Our target is a bacterial DNA-binding protein of the MmcQ/YjbR family: MNINDLKNYCLNKKGVYIDFPFDDRTITFKIGSKMFALSDIKTGEEKNLKVNLKCNPELAMDLRNIYEGVIPGWHMNKKHWNSVFLNSDIPINEIFKMIDHSYELVFKSLKKSEKAKIEV

Our starting binder is a nanobody of 119 residues: QVQLQESGGGLVQAGGSLRLSCAASGSLFDVLNLGWYRQAPGKLRELVAAIQIGGKLYYADSVKGRFTISRDNAKNTVYLQMNSLKAEDTAVYYCNAVLFDGSDLEQYWGQGTQVTVSS

Predicted starting complex, target first:
Amino acid sequence: MNINDLKNYCLNKKGVYIDFPFDDRTITFKIGSKMFALSDIKTGEEKNLKVNLKCNPELAMDLRNIYEGVIPGWHMNKKHWNSVFLNSDIPINEIFKMIDHSYELVFKSLKKSEKAKIEV
Amino acid sequence: QVQLQESGGGLVQAGGSLRLSCAASGSLFDVLNLGWYRQAPGKLRELVAAIQIGGKLYYADSVKGRFTISRDNAKNTVYLQMNSLKAEDTAVYYCNAVLFDGSDLEQYWGQGTQVTVSS
């Protein structure tokens, strides 16, 4: 799974757009005013490509125990965020489920007006 | 909660200079990552310059050497000094603040200020 695969999957979700809020290599996937996915696109090996995803805290701990490719969120709140390596021991369909989960958590946290703009 | 108010936009001749200001309300200024975006008609909004909490700077290649971002913590204000302006710098410029509390990333926007560079 490469950066284009990540972009395509995230951008197909309703209301998703990308932004580079810090520099030209930190990509964020956002809905409304909030992000649900963040990745540092460095020049180098794709084996180190990871995405930070929001996660229910109990599920986050479970996923870290199941997969070597799931670690506490790098530079994030480690209770609510995982770092997920895209080219690791994680099946690609499980990565998509983790992305879906993050999107849903962040969507639920949006203001009513932001939700309305997306649900059209 | 953060409110942002831009000022300093206007009409300027190519080769000229403008200084944009963005005043931030509230007590959170010291923990904000601050930036300037621009959007020209028919184009996507782009990050032009940013200054992170730790002082790390970013400039888009199109503005390096011409633009300088700075912050004044005493005034809760971020600046964009724009020198050697070109017609392609014509855009609405938006002040942007990013608050990251370790759990949520929140982004705040000003209303925008028009910069028009005449040839």

The site combines strands, loops and part of a helix. On the target, P21 and F22 sit between the acidic D19, D23 and D24. Target lysines K30, K34 and K54 supply positive charge, while M35, L38, M76 and W81 offer nonpolar surface.

All the structures and binding effects here are computed, and none has been measured. Numbering runs sequentially along each chain, with no antibody scheme. Mutations are always in the binder, and each variant is made from, and compared with, the best design so far, which I call the parent sequence. At the outset, the nanobody has no reliable predicted placement on the target.

We begin with Q52Y in CDR2 plus F100W and G102S in CDR3, and the result is predicted to be a looser binder than the parent sequence. All three mutations add bulk, but neither design docks convincingly, so we have no contacts to explain the difference.

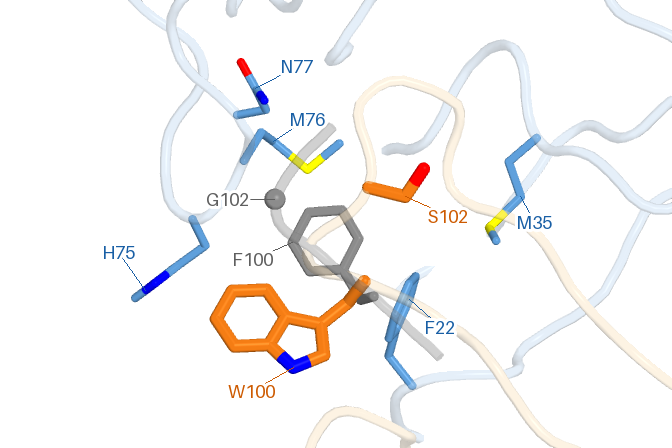
Here are F100W and G102S near target F22, M35 and M76, with old side chains in gray, new ones in orange and target residues in blue. Only one of the repeated predictions is pictured each time, with dashes for its possible hydrogen bonds; a bond that most other predictions lack is treated as absent in the text.

Combining F100W, S103H and D104G in CDR3 is likely a setback for predicted binding. The loop gains larger rings and gives up a negative charge. Its placement remains uncertain, and we cannot single out a cause. We keep the starting sequence.

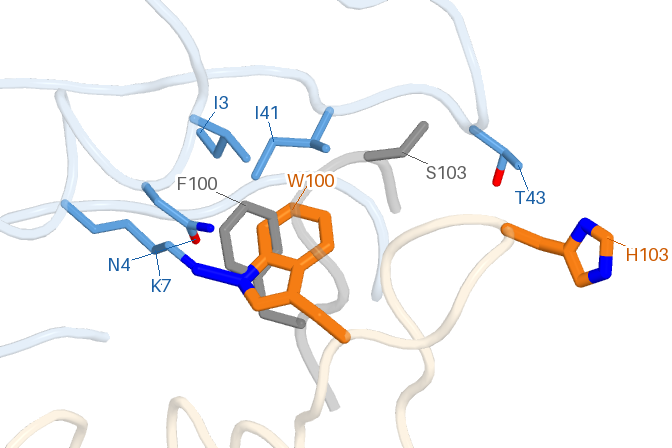
F100W and S103H appear near target I3, N4 and K7, with the old binder laid onto the new pose.

The F29S variant, in CDR1, is expected to gain a great deal of affinity. A well-defined complex now emerges, although S29 itself makes no lasting contact with the target. Perhaps the bulky phenylalanine favors an unhelpful loop shape or a competing orientation, but the contacts do not settle that. We carry F29S forward.

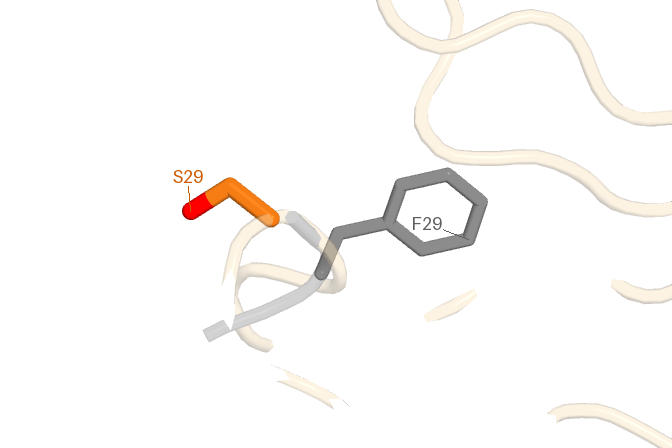
F29S is shown with the old binder laid onto the new pose, and no target residue near enough to draw.

Now E106F, in CDR3: modelled binding deteriorates sharply against the parent sequence. The glutamate hydrogen-bonds to target S33 and rests against S33 and K34. With phenylalanine, the binder no longer has a clear placement. A nonpolar ring cannot make that hydrogen bond, and it probably suits a serine and lysine patch poorly.

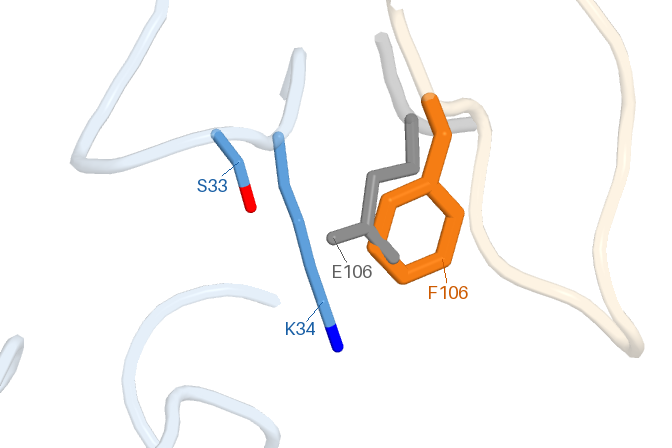
E106F is shown beside target S33 and K34.

After F100Y and Q107R, both in CDR3, predicted binding is much weaker. In the parent sequence, F100 lies against target M76, N77 and W81. Binder Q107 hydrogen-bonds to target K30, touches M35 and pairs its backbone with that of S33. The variant cannot be placed reliably. An arginine beside a lysine could be repelled, though the added hydroxyl may also matter.

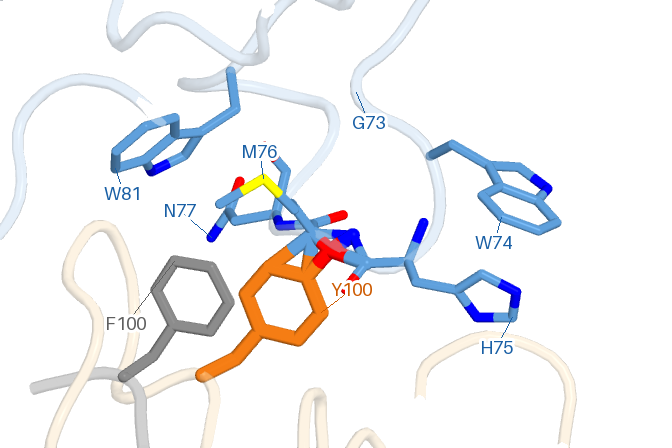
F100Y is shown with target H75, M76, N77 and W81.

Next we evaluate N33A in CDR1 with F100W in CDR3, and this binder is predicted to be tighter than the parent sequence. Alanine gives up a hydrogen bond to the backbone of target P21 but stays against F22. Tryptophan meets the same target residues as phenylalanine, M76, N77 and W81, and may cover them more fully.

Elsewhere, binder L32 now reaches target F22, binder Q107 leans on target K30, and binder L105 shifts from target W81 to M76. Neither mutation is isolated, and remember that F100W also appears in two losing combinations. We keep the pair.

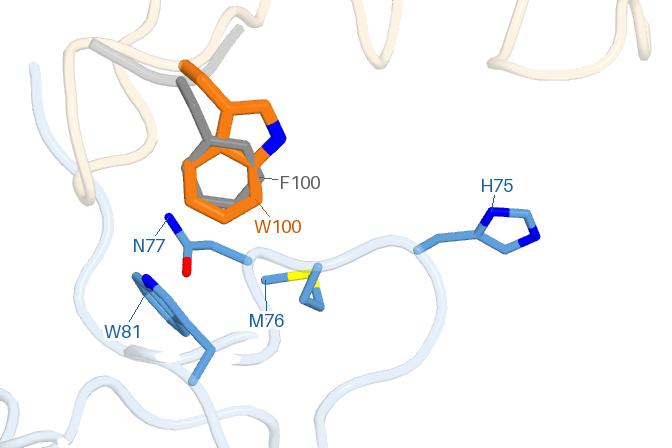
F100W is shown with target H75, M76, N77 and W81.

G54L in CDR2, with W100Y and Q107R in CDR3, is likely a major setback, and the modelled complex loses its definition. G54 has no regular target partner, but tyrosine shrinks the ring facing target M76 and W81, and arginine replaces a glutamine that hydrogen-bonds to target D19 and K30. Both variants with Q107R also have tyrosine at position 100, so we cannot separate those effects.

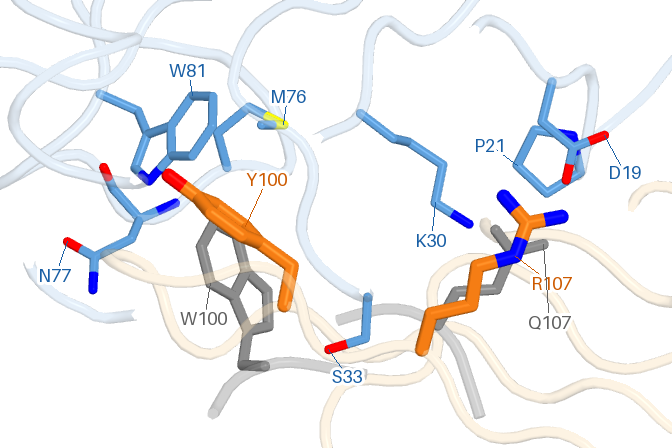
Q107R and W100Y appear near target D19, K30, M76 and W81, with the variant laid onto the earlier design's pose.

The variant with Q52R in CDR2 and E106Q in CDR3 is expected to lose considerable affinity. Arginine stays against target F22 and forms a salt bridge with D23, replacing glutamine's hydrogen bonds to D23 and the F22 backbone. Binder Q106 keeps the glutamate's contacts but brings no negative charge to target K34. Binder L32 also slips off target F22, and binder Q107 stops leaning on target K30. So a new salt bridge does not guarantee a better design.

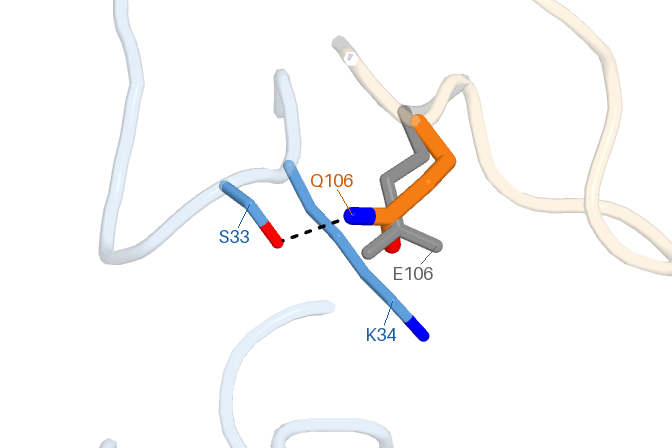
E106Q is shown beside target S33 and K34.

Take S103G, D104E and L105I, all in CDR3: computed binding deteriorates greatly. Glycine keeps a backbone hydrogen bond to target W81 but loses serine's bond to K54 and its contact with H80. The longer acid at position 104 retains the salt bridge to target K54 and drops the one to K34. Isoleucine still meets target M35 and L38 but trades M76 for W81. Each change looks mild, which suggests that this loop depends on a precise fit.

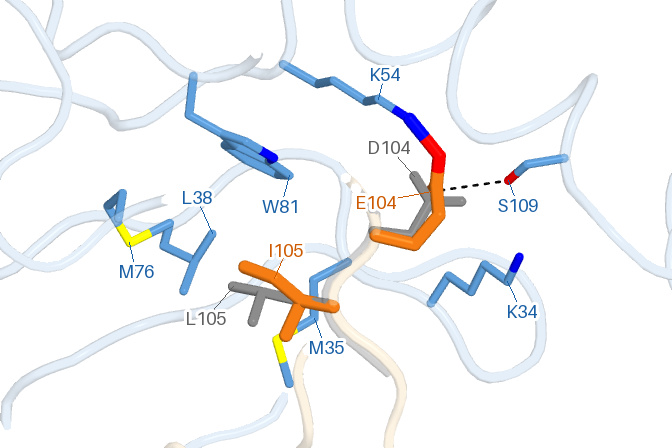
L105I and D104E are shown among target K34, M35, L38, K54 and W81.

With Y58R in CDR2 and V98D and D104Q in CDR3, binding is predicted to be far weaker, and no dependable complex forms. In the parent sequence, Y58 lies along target D23 and D24, binder V98 nestles against target P21, F22 and M35, and binder D104 bridges target K34 and K54. Putting an acid in that nonpolar patch and removing one from between the lysines could both be costly.

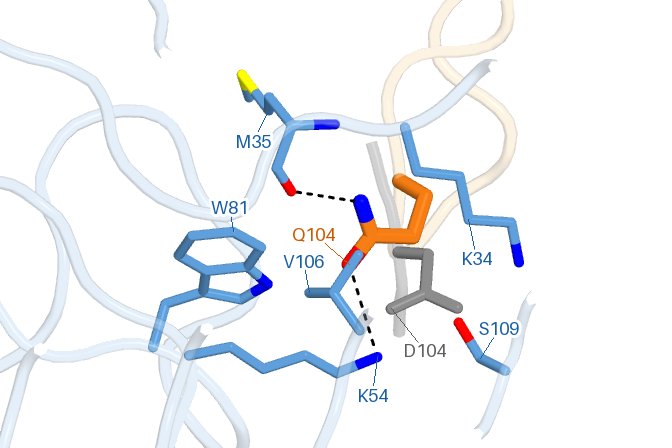
D104Q is shown with target K34, K54 and S109.

We turn to D30N in CDR1, I53D in CDR2 and D101E in CDR3, which give a tighter predicted binder than the parent sequence. All three are peripheral. Position 30 has no persistent target contact before or after, position 53 only grazes target H75 either way, and position 101 loses a faint contact with target K34. The contacts do not explain the gain. All three mutations join the parent sequence.

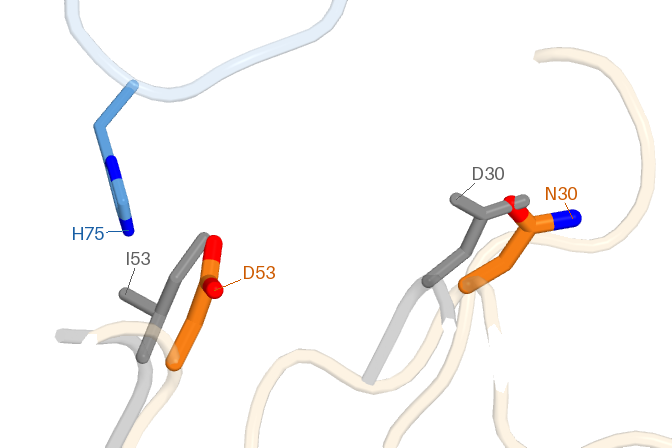
I53D and D30N are shown with target H75.

Y58K, alone in CDR2, is likely a large setback for predicted binding. The tyrosine rests on target D23 and D24, so you might expect a lysine to be welcome, yet the binder's placement becomes uncertain. My inference is that the broad ring provides support that a flexible, charged chain cannot.

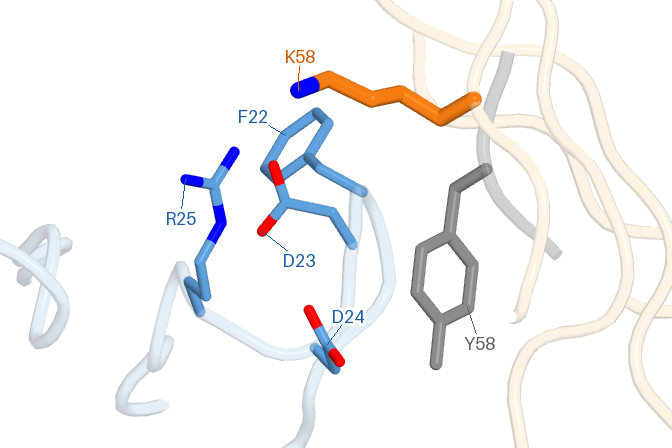
Y58K is shown beside target F22, D23, D24 and R25.

The variant pairing D53L in CDR2 with E106Q in CDR3 is expected to lose a lot of affinity. Leucine gives up the glancing contact with target H75. Binder Q106 still hydrogen-bonds to target S33 but no longer sits snugly against it, and binder Q107 loses its packing against target K30 and M35. Every replacement of binder E106 so far removes its charge and accompanies a large predicted loss, although E106Q is never tested alone.

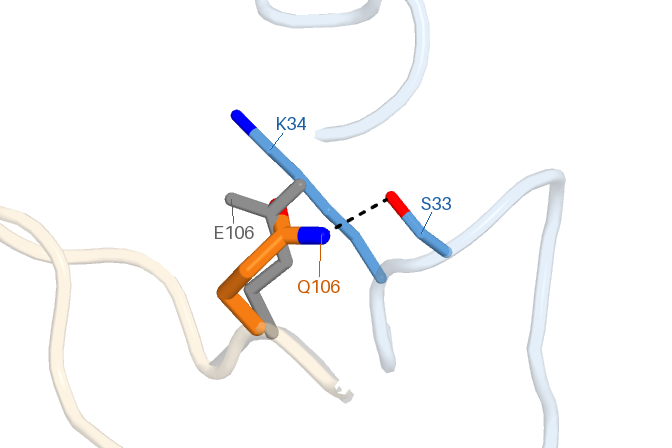
E106Q is shown with target S33 and K34.

Now D53E, in CDR2: modelled binding holds roughly steady. Both acids only brush target H75, so the extra methylene seems to matter little at this edge of the interface. The parent sequence keeps D53.

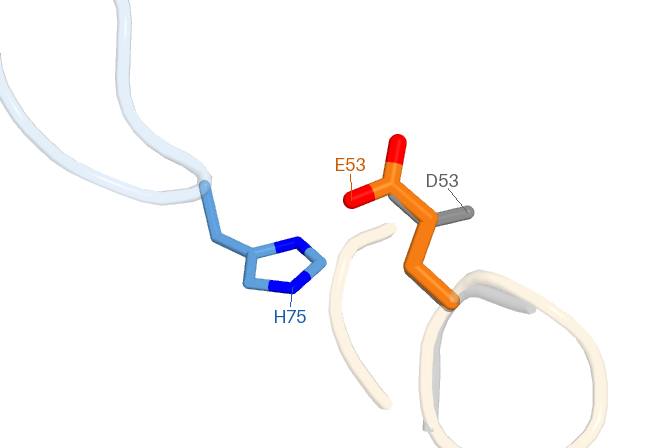
D53E is shown beside target H75.

After L32R in CDR1 and Y58L in CDR2, predicted binding is much weaker. Arginine stays against target F22 and adds a hydrogen bond to the H75 backbone, while leucine reaches target D23 but no longer D24. In the binder's framework, Y37 leaves target D19 and hydrogen-bonds to the backbone of F20 and P21 instead. Losing the ring at position 58 is a plausible cause, though L32R may contribute.

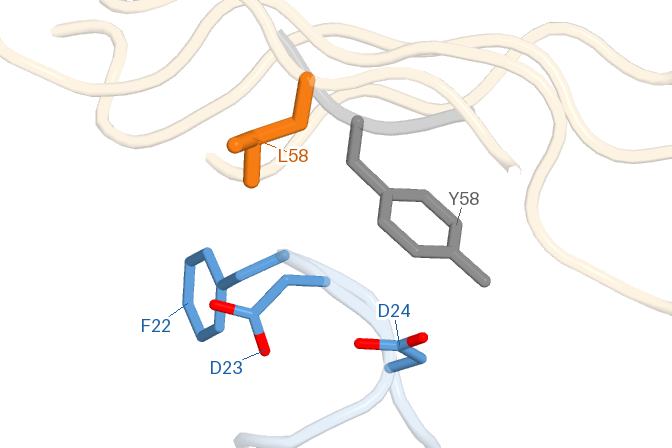
Y58L is shown with target F22, D23 and D24.

We evaluate Y58S in CDR2 with S103N in CDR3, and the result is predicted to be a far looser binder than the parent sequence. Serine at position 58 keeps target D23 but loses D24. Asparagine gains hydrogen bonds to target N77 and H80 while giving up the one to K54. The new bonds apparently do not repay what the two mutations remove.

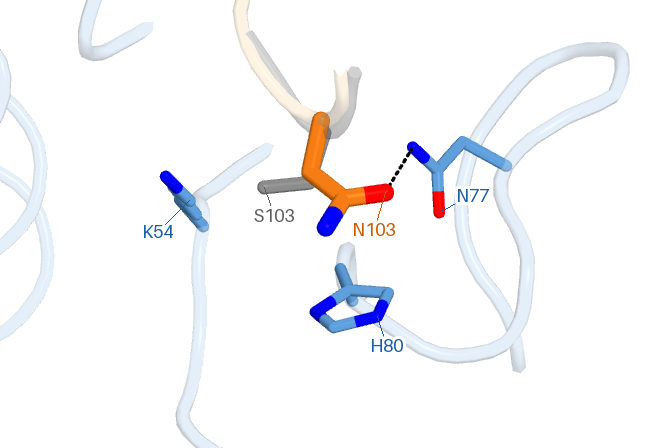
S103N is shown with target K54, N77 and H80.

The best design overall therefore carries F29S, D30N, N33A, I53D, F100W and D101E, and it is predicted to bind far better than the start. Here is its sequence: QVQLQESGGGLVQAGGSLRLSCAASGSLSNVLALGWYRQAPGKLRELVAAIQDGGKLYYADSVKGRFTISRDNAKNTVYLQMNSLKAEDTAVYYCNAVLWEGSDLEQYWGQGTQVTVSS

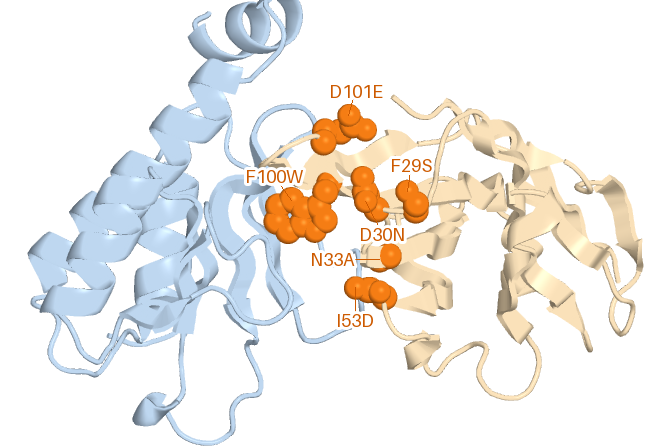
The whole final complex has the target in pale blue and the binder in pale orange, with side chains that differ from the start as orange spheres.

So what does this target want? The predictions favor a closely fitted CDR3, with binder L105 and Q107 pairing backbone to backbone with target M35 and S33. They favor nonpolar side chains at binder V98 and L105, and a large aromatic at position 100 against target M76 and W81. Facing the target's lysines, they favor the binder's acidic D104 and E106 and its neutral, polar S103 and Q107.

Around the target stretch from D19 to D24, the favored binder offers nonpolar L32, A33 and framework L47, hydrogen bonds from Y37 and Q52, and the ring of Y58. Away from the main contacts, the predictions prefer serine to phenylalanine at binder position 29 and accept either acid at 53.

The clearest things to avoid are lysine at binder position 58 and phenylalanine at 106. With less certainty, since these mutations come in groups, the predictions also discourage neutralizing D104 or E106, putting a charge at 98 or 107, and reshaping residues 103 to 105.